# Minibinder edits against an Enterococcus YdhG-like domain

The starting design was a 78-residue helical minibinder set against a YdhG-like domain-containing protein from Enterococcus.

Target sequence: MDSLYHELTQIIEEELQEKGQVYTIGKFTGLGWLFPAEVAGVPKVSLKQYEKTVNLYFFPKENGEPLFPKYESVFKKSNMGKSCLRLKNLNAEKIAAIRALLKKV

Starting design: GEEEEEEEQEEDEFIMYVIYELIAEAKELARKGLNPETAVKIAIKKMEKKMDPKKLRKLFGSPSFYKLVKFVEYLLSQ

Structure prediction before any mutation:
């Protein structure tokens, strides 16, 4: 699971051209990529390691419509929340989808 | 254990969904001409109608909620 977390971190940093920061809001603590602001930032993308998954939190949209439903064939609906991908592994198809989705955050 | 991790993930997922939905709803309202403070207020009211009100009320009562609201207002004023 550590290698999945590291690989996802690298993909996000490549696409956003920004280093992640440890981020806390309420009881959530994870790695965040924040909106630029002078006040306590809010993440546009978050990443958190769990025992069995690494979860990628974001809410990509295009023309006002959520994009996640278009990727059910890649990630399986059971591993998708409204603003979350629950990941156990990566392959070329998932990586390409994640990169495409990250361009729309 | 496994049950505790599922509850943590559900809470984490809800927190993140609230953040992203607030930004999305308030941003759309601001695009339609509402000032940032009004856009955020109306966005929250819309969210209260479509999310678990007990969970949403718990989050809104936290110290972090005030900062989130002010941050979203700031983002919209850019």
């Amino acid at each position: 699971m550590d290698s999945l977390y590291h690989e996802l971190t690298q993909i996000i940093e490549e696409e956003l051209q920004e280093k992640g920061q440890v981020y806390t809001i309420g009881k959530f603590t994870g790695l965040g990529w924040l909106f630029p602001a002078e006040v306590a930032g809010v993440p546009k993308v978050s990443l958190k390691q769990y025992e069995k998954t690494v979860n990628l939190y974001f809410f990509p949209k295009e023309n006002g419509e959520p994009l996640f439903p278009k990727y059910e064939s890649v990630f399986k609906k059971s591993n998708m929340g409204k603003s979350c991908l629950r990941l156990k592994n990566l392959n070329a198809e998932k990586i390409a989808a994640i990169r495409a989705l990250l361009k729309k955050v | 254990g496994e049950e505790e991790e599922e509850e943590e993930q559900e809470e984490d997922e809800f927190i993140m969904y609230v953040i992203y939905e607030l930004i999305a709803e308030a941003k759309e309202l601001a695009r339609k001409g509402l000032n940032p403070e009004t856009a955020v207020k109306i966005a929250i009211k819309k969210m209260e109608k479509k999310m678990d009100p007990k969970k949403l009320r718990k989050l809104f009562g936290s110290p972090s909620f005030y900062k989130l609201v002010k941050f979203v207002e700031y983002l919209l004023s850019q």

Binder helix 1 lay across the target's strands, its acidic early turns facing Lys48, Lys52 and Arg86, and its later, more hydrophobic turns covering Phe28, Tyr57 and Phe59. Helix 4 rested on target Ile25, Phe35, Val42 and the loop from Pro36 to Gly41. All structures and outcomes here were computed, and no affinity was measured. Each candidate was compared with the working design, the best so far, which only an improvement replaced.

## The loop and the Phe59 patch

The first candidate was Q9H/F71Y. Binder Gln9 had touched target Tyr50 and hydrogen-bonded to Asn55, while Phe71 lay against Ala37, Val39, Gly41 and Val42. In the prediction, the variant seemed to bind about as strongly as the starting design. His9 reproduced the glutamine's contacts, and Tyr71 reached the backbone of target Ala40 but left Ala37 and Val42, perhaps an even trade.

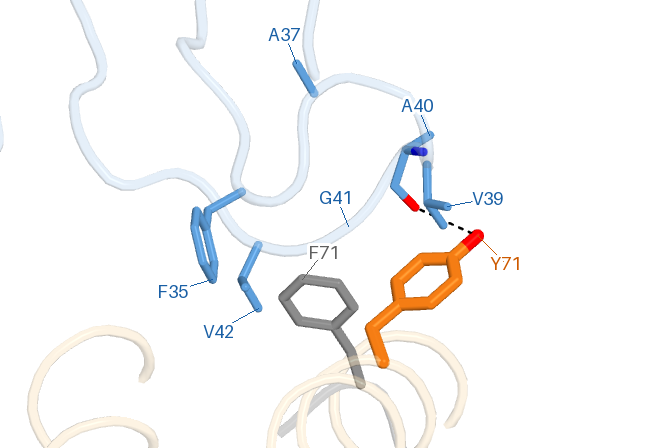
F71Y beside target Ala37, Val39, Ala40 and Val42, with the old side chain gray, the new one orange and target residues blue. Each close-up shows one of several predicted models, with close polar atoms joined by dashes; only those that persist from model to model count as bonds in the text.

Next came Y20L/A24S. Binder Tyr20 had spanned target Lys44, Tyr57, Phe58, Phe59 and Ser83, hydrogen-bonding to the Tyr57 backbone; Ala24 only grazed Lys61. With both edits, the binder was predicted to grip more tightly, and this became the working design. Leu20 kept Lys44, Phe58 and Phe59, while Ser24 met Phe59 and hydrogen-bonded to Lys61. A more compact hydrophobe and a new polar contact could each have helped.

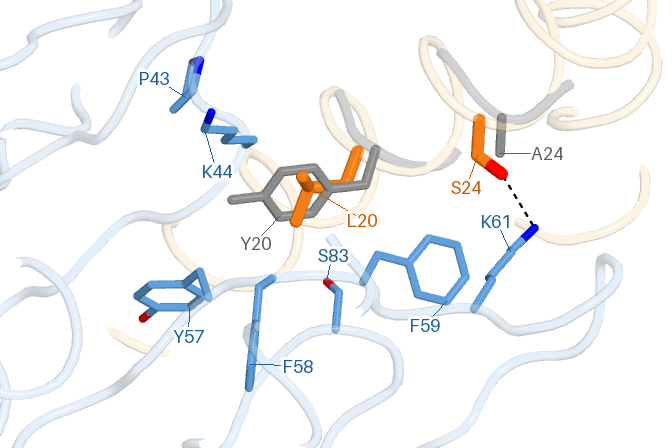
Y20L and A24S among target Lys44, Tyr57, Phe58, Phe59 and Lys61.

F71Y was then made alone, where binder Phe71 touched target Ala37 and Val39 through Val42. It seemed to leave modelled complex formation unaffected. Tyr71 hydrogen-bonded to the backbone of target Pro36 but lost Val39 and Ala40, so a hydroxyl on the same bulky ring apparently added little.

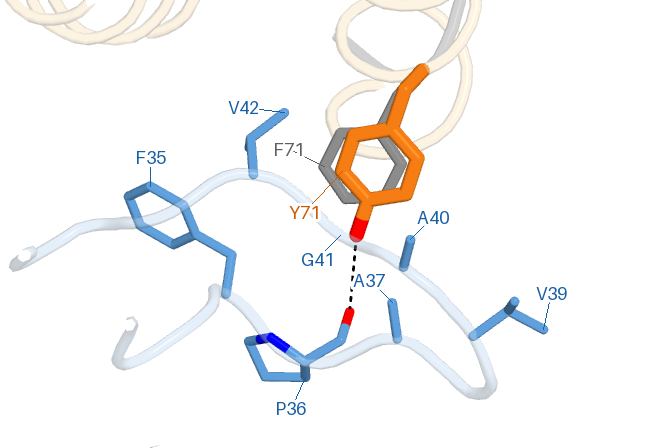
F71Y with target Pro36, Ala37, Gly41 and Val42.

E2Y/S24E replaced binder Glu2, salt-bridged to target Lys52, and Ser24, which met Phe59 and Lys61. Against the working design, it lost on predicted binding. Tyr2 merely leaned on Lys52, and Glu24 touched Lys61 without a hydrogen bond or salt bridge and left Phe59. Either lost polar contact might have been responsible.

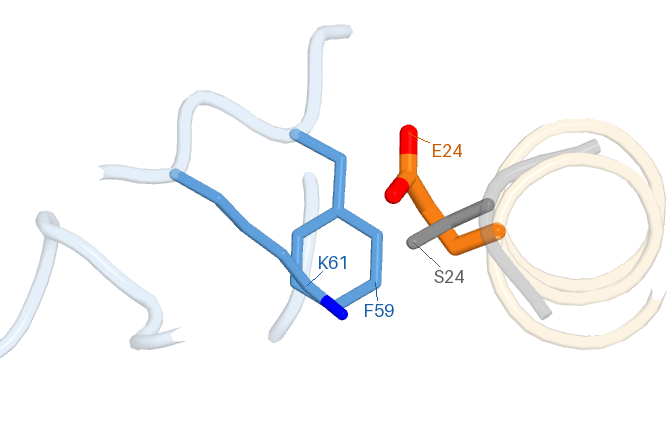
S24E near target Phe59 and Lys61.

## Around Phe28, Ile25 and the loop

In E11Y/D12M/L75H, binder Glu11 had only brushed target Lys27, and Leu75 had rested on Phe35. Asp12 had lain against Phe28, salt-bridged to Lys48 and hydrogen-bonded to Tyr50. The computed call was a large loss in binding. The binder shifted: Met12 sat against target Tyr23, Phe28 and Tyr57, Tyr11 made only glancing contact, and His75 had no steady partner. Binder Ile15 and Met16 came off Phe28, and Ile19 off Ile25. Aspartate's polar bonds may have held the helix in register, though no edit was isolated.

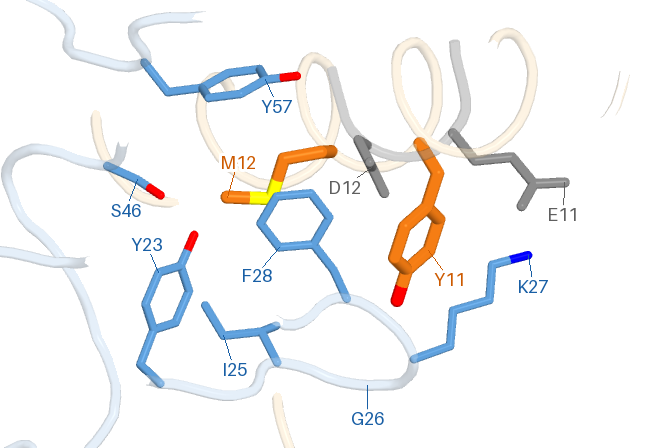
D12M and E11Y near target Tyr23, Lys27, Phe28 and Tyr57.

F71S removed the binder ring that lay along target Ala37 and Val39 through Val42. Its affinity was estimated to be higher than the working design's, and it was carried forward. Ser71 hydrogen-bonded to the Ala40 backbone, and binder Ile19, Leu20 and Val72 gained target Pro43, Tyr57 and Val42, respectively. Shedding bulk probably let both helices settle closer.

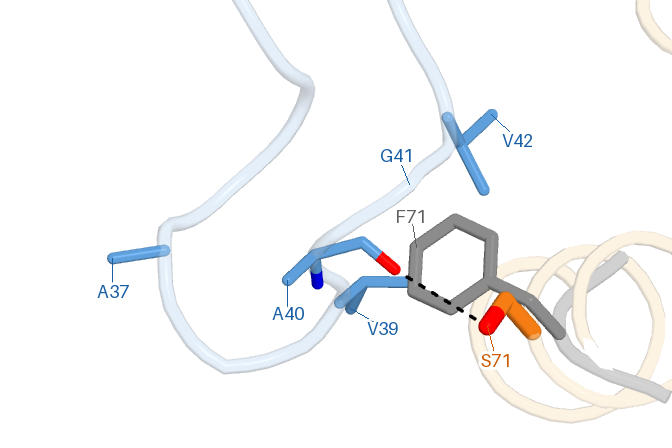
F71S beside target Val39, Ala40 and Val42.

S71A took away the binder hydroxyl that bonded to the backbone of target Ala40. The modelled variant seemed to bind about as strongly as the working design. Ala71 only skimmed the loop, suggesting that serine's small size mattered more than its hydrogen bond.

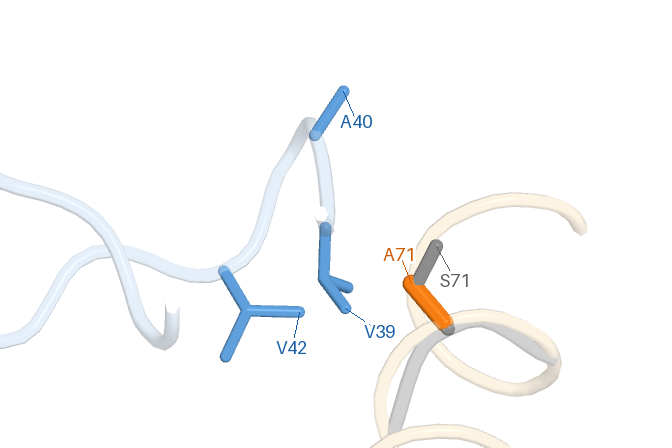
S71A with target Val39, Ala40 and Val42.

F65L changed a binder ring that rested on target Ile25. Once it was made, the predicted grip loosened. Leu65 still reached Ile25, but binder Ile15 lost target Phe28. The larger ring may have supported the neighboring packing as well as making its own contact.

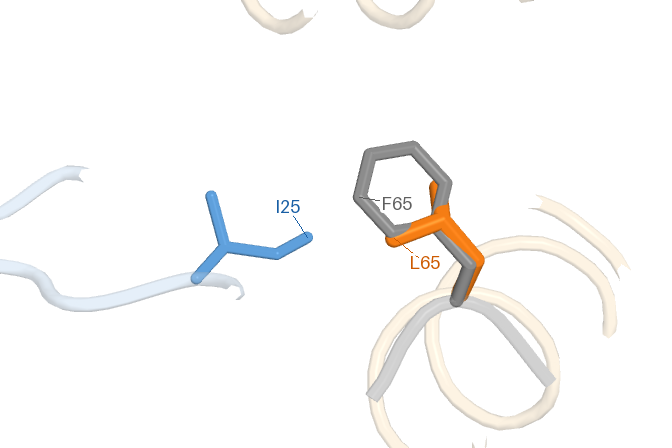
F65L against target Ile25.

## Along helix 1 and its flanks

L20I moved the branch point of a binder side chain that touched target Lys44, Tyr57, Phe58 and Phe59. Complex formation was computed to be essentially unaffected. Ile20 kept only Phe58 and added Ser83, while contacts elsewhere came and went. The site apparently accepted either aliphatic shape.

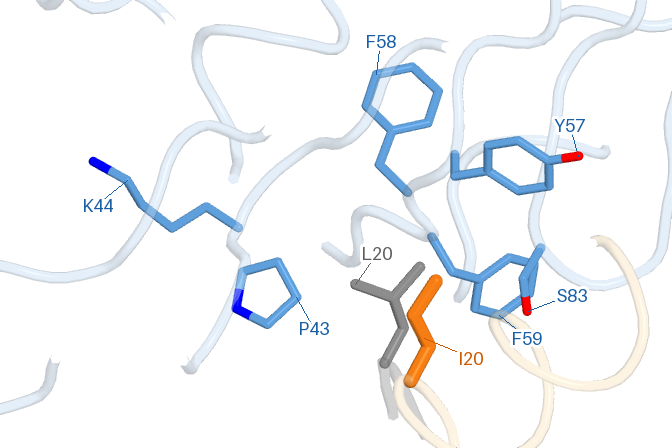
L20I among target Lys44, Tyr57, Phe58, Phe59 and Ser83.

E8Q/E21L/I23T followed. Binder Glu8 had salt-bridged to target Lys48 and touched Tyr50, Glu21 had lain on Phe59, and Ile23 on Val42. The candidate won on predicted binding and became the working design. Gln8 was barely in contact, Leu21 stayed on Phe59, and Thr23 reached both Phe35 and Val42. Leucine plausibly suited an aromatic neighbor better than a carboxylate did, but the edits were not separated.

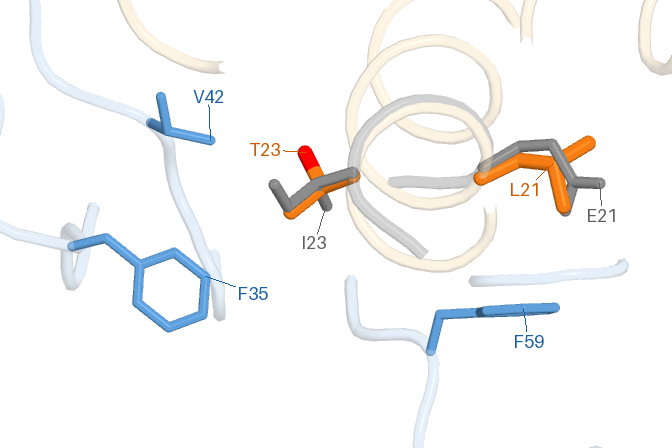
I23T and E21L with target Phe35, Val42 and Phe59.

E5R/L21D/S71G altered binder Glu5, which touched target Tyr50 and bonded to the Glu51 backbone, Leu21 on Phe59, and Ser71 at Ala40. The predicted call was no change. Arg5 formed a salt bridge with Glu51, Asp21 remained on Phe59, Gly71 just grazed Val42, and binder Glu2 lost target Lys52. Gains may have offset losses, or position 21 may not have needed a hydrophobe after all.

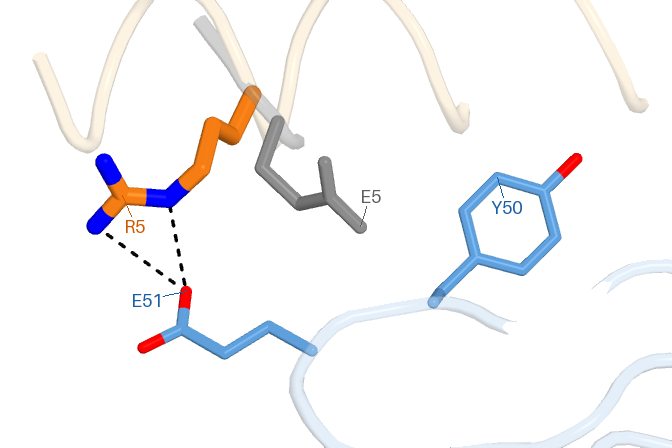
E5R beside target Tyr50 and Glu51.

In Y17D/S24D, binder Tyr17 had leaned on target Lys82, and Ser24 had touched Phe59 and bonded to Lys61. Affinity was estimated to be close to the working design's. Asp17 hydrogen-bonded to target Ser83, and Asp24 salt-bridged to Lys61 while keeping Phe59, which Glu24 had not managed. The cost of taking charged groups out of water may have cancelled the new bonds.

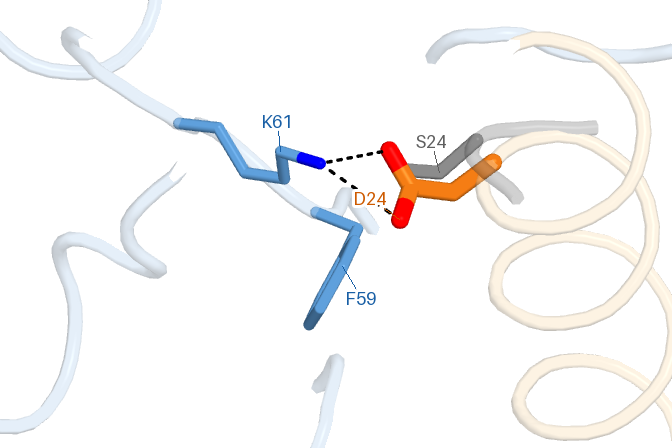
S24D with target Phe59 and Lys61.

E2W/V72L enlarged binder Glu2, paired with target Lys52, and Val72, which touched Val42. The variant seemed, by prediction, to bind about as strongly as the working design. Trp2 lay on Glu51 and Lys52, and Leu72 kept Val42. The Lys52 salt bridge thus looked dispensable, shifting suspicion for the E2Y/S24E result toward Glu24.

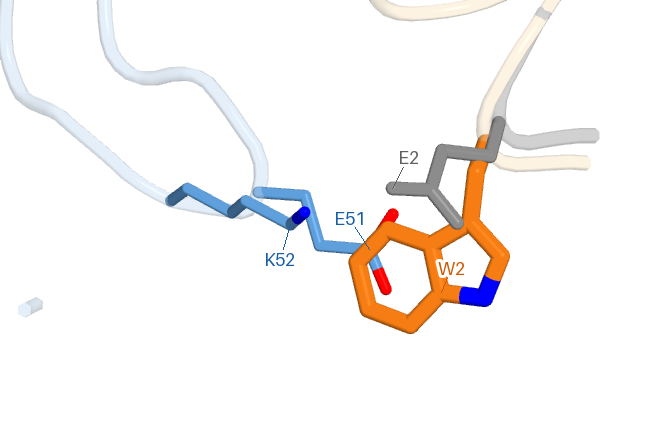
E2W beside target Glu51 and Lys52.

## Near Arg86 and the helix edges

E13H/F65V replaced binder Glu13, which touched target Tyr57 and Cys84 and salt-bridged to Arg86, along with Phe65 on Ile25. With these edits, the binder was expected to hold the target more loosely. His13 hydrogen-bonded to Asn55 and Tyr57 but met Arg86 without a salt bridge; Val65 still touched Ile25. Since shrinking Phe65 had already hurt on its own, the histidine could not be singled out.

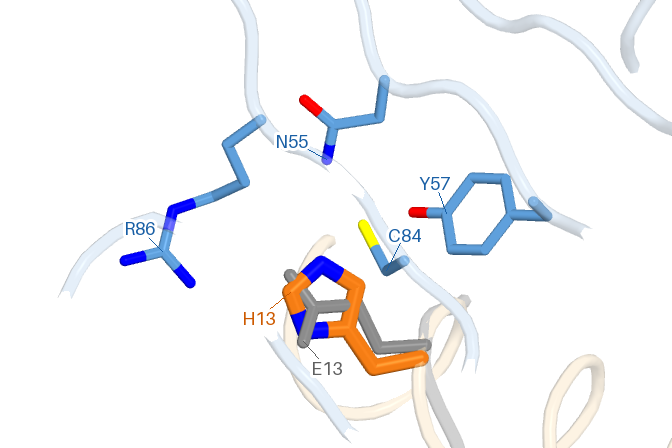
E13H among target Asn55, Tyr57, Cys84 and Arg86.

Y17D was then made alone, removing the binder ring that lay on target Lys82. It appeared neither to favor nor to disfavor modelled complex formation. Asp17 kept Lys82 and bonded to the side chain and backbone of Ser83, so polar contacts could seemingly stand in for aromatic packing here.

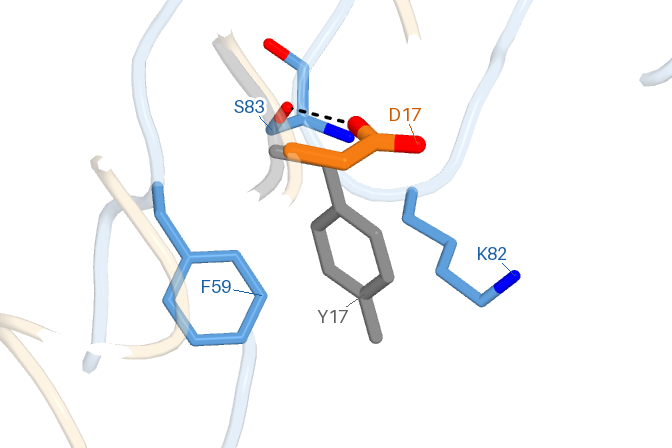
Y17D near target Phe59, Lys82 and Ser83.

Q9R/I19V/S64A changed binder Gln9 on target Tyr50, Ile19 on Ile25 and Pro43, and Ser64, which skimmed Ile25 and Gly26. It tied with the working design on predicted binding. All three kept their partners, which probably explained the tie, although Arg9 brought a like charge close to target Arg86.

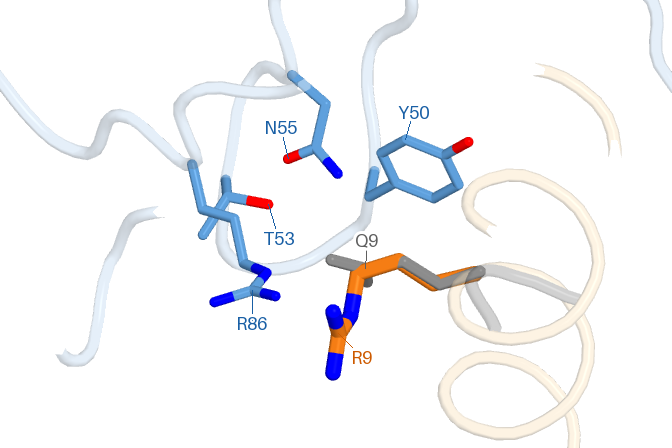
Q9R near target Tyr50, Asn55 and Arg86.

In E2Q/E13D/L75K, binder Glu2 had paired with target Lys52, Glu13 had met Tyr57, Cys84 and Arg86, and Leu75 had covered Phe35. The computed call was a loss. Gln2 had no steady partner, Asp13 kept the Arg86 salt bridge and bonded to Tyr57 but left Cys84, and Lys75 stayed on Phe35. Shorter reach at position 13, or a charge against the Phe35 ring, might have been the cause.

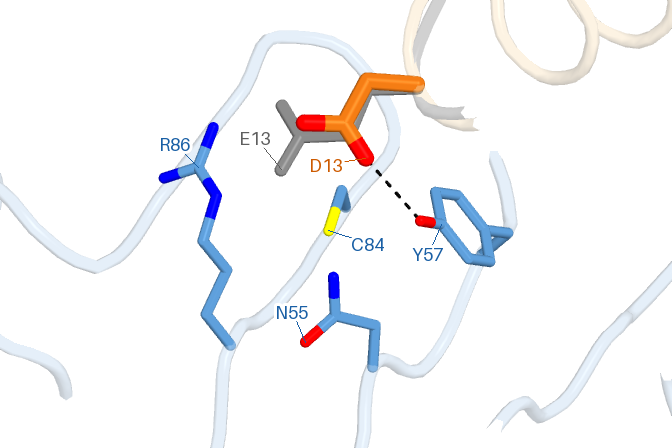
E13D with target Asn55, Tyr57, Cys84 and Arg86.

E3M changed binder Glu3, which had no lasting contact with the target. Estimated affinity stayed close to that of the working design. Met3 found no partner either, as would be expected of a position outside the interface.

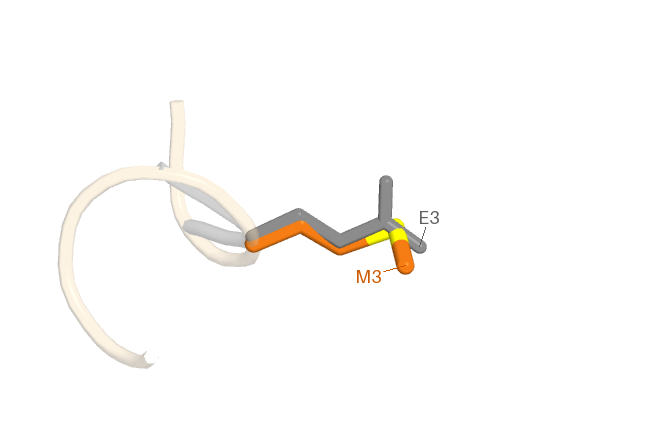
E3M, with no target residue near enough to be drawn.

E13F/S24N replaced binder Glu13, set against target Tyr57, Cys84 and Arg86, and Ser24, at Phe59 and Lys61. The modelled variant seemed to bind less strongly than the working design. Asn24 preserved serine's contacts, whereas Phe13 lay on target Gly81 and Cys84, abandoning Tyr57 and Arg86. Losing the glutamate was therefore the likelier cause.

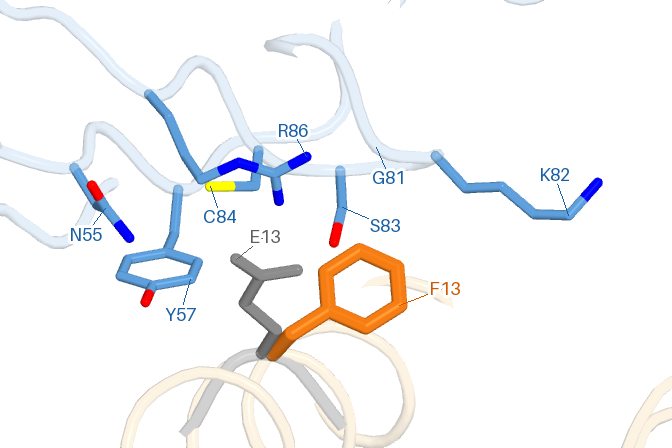
E13F among target Tyr57, Gly81, Cys84 and Arg86.

## What the target wants from a binder

The best design combined Y20L/A24S, F71S and E8Q/E21L/I23T. Its predicted binding was far better than the starting design's, and its interface was modelled with confidence.

Final design: GEEEEEEQQEEDEFIMYVILLLTSEAKELARKGLNPETAVKIAIKKMEKKMDPKKLRKLFGSPSFYKLVKSVEYLLSQ

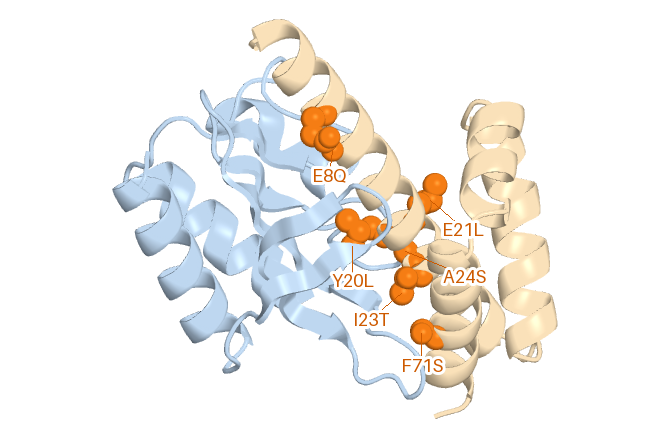
The final complex, with the target pale blue, the binder pale orange and side chains that differ from the start as orange spheres.

On helix 1, the predictions favored keeping Asp12 against target Lys48 and Tyr50, and Glu13 reaching Tyr57, Cys84 and Arg86. Every candidate that replaced either fared worse, though always with other edits present. Beyond these acids, binder Met16, Ile19 and an aliphatic residue at 20 covered target Phe28, Ile25, Tyr57 and Phe58. Leu21 and Thr23 met target Phe59, Phe35 and Val42, with their individual contributions unresolved. At 24, a short polar side chain, serine or aspartate, could touch Phe59 while bonding to Lys61.

On helix 4, the clearest predicted preferences, each shown by a single edit, were a small residue at 71 facing the target's Ala40 loop, and phenylalanine over leucine at 65 against Ile25. Leu75 on target Phe35 also seemed worth keeping. Binder positions 2, 3, 9 and 17 tolerated quite different side chains.

The predictions argued against a ring at 71, a smaller residue at 65 and, less firmly, replacing either acid, putting glutamate at 24 or making 75 polar. Extra hydrogen bonds and salt bridges often brought no predicted gain, so fit against this surface appeared to matter more than added polar contacts.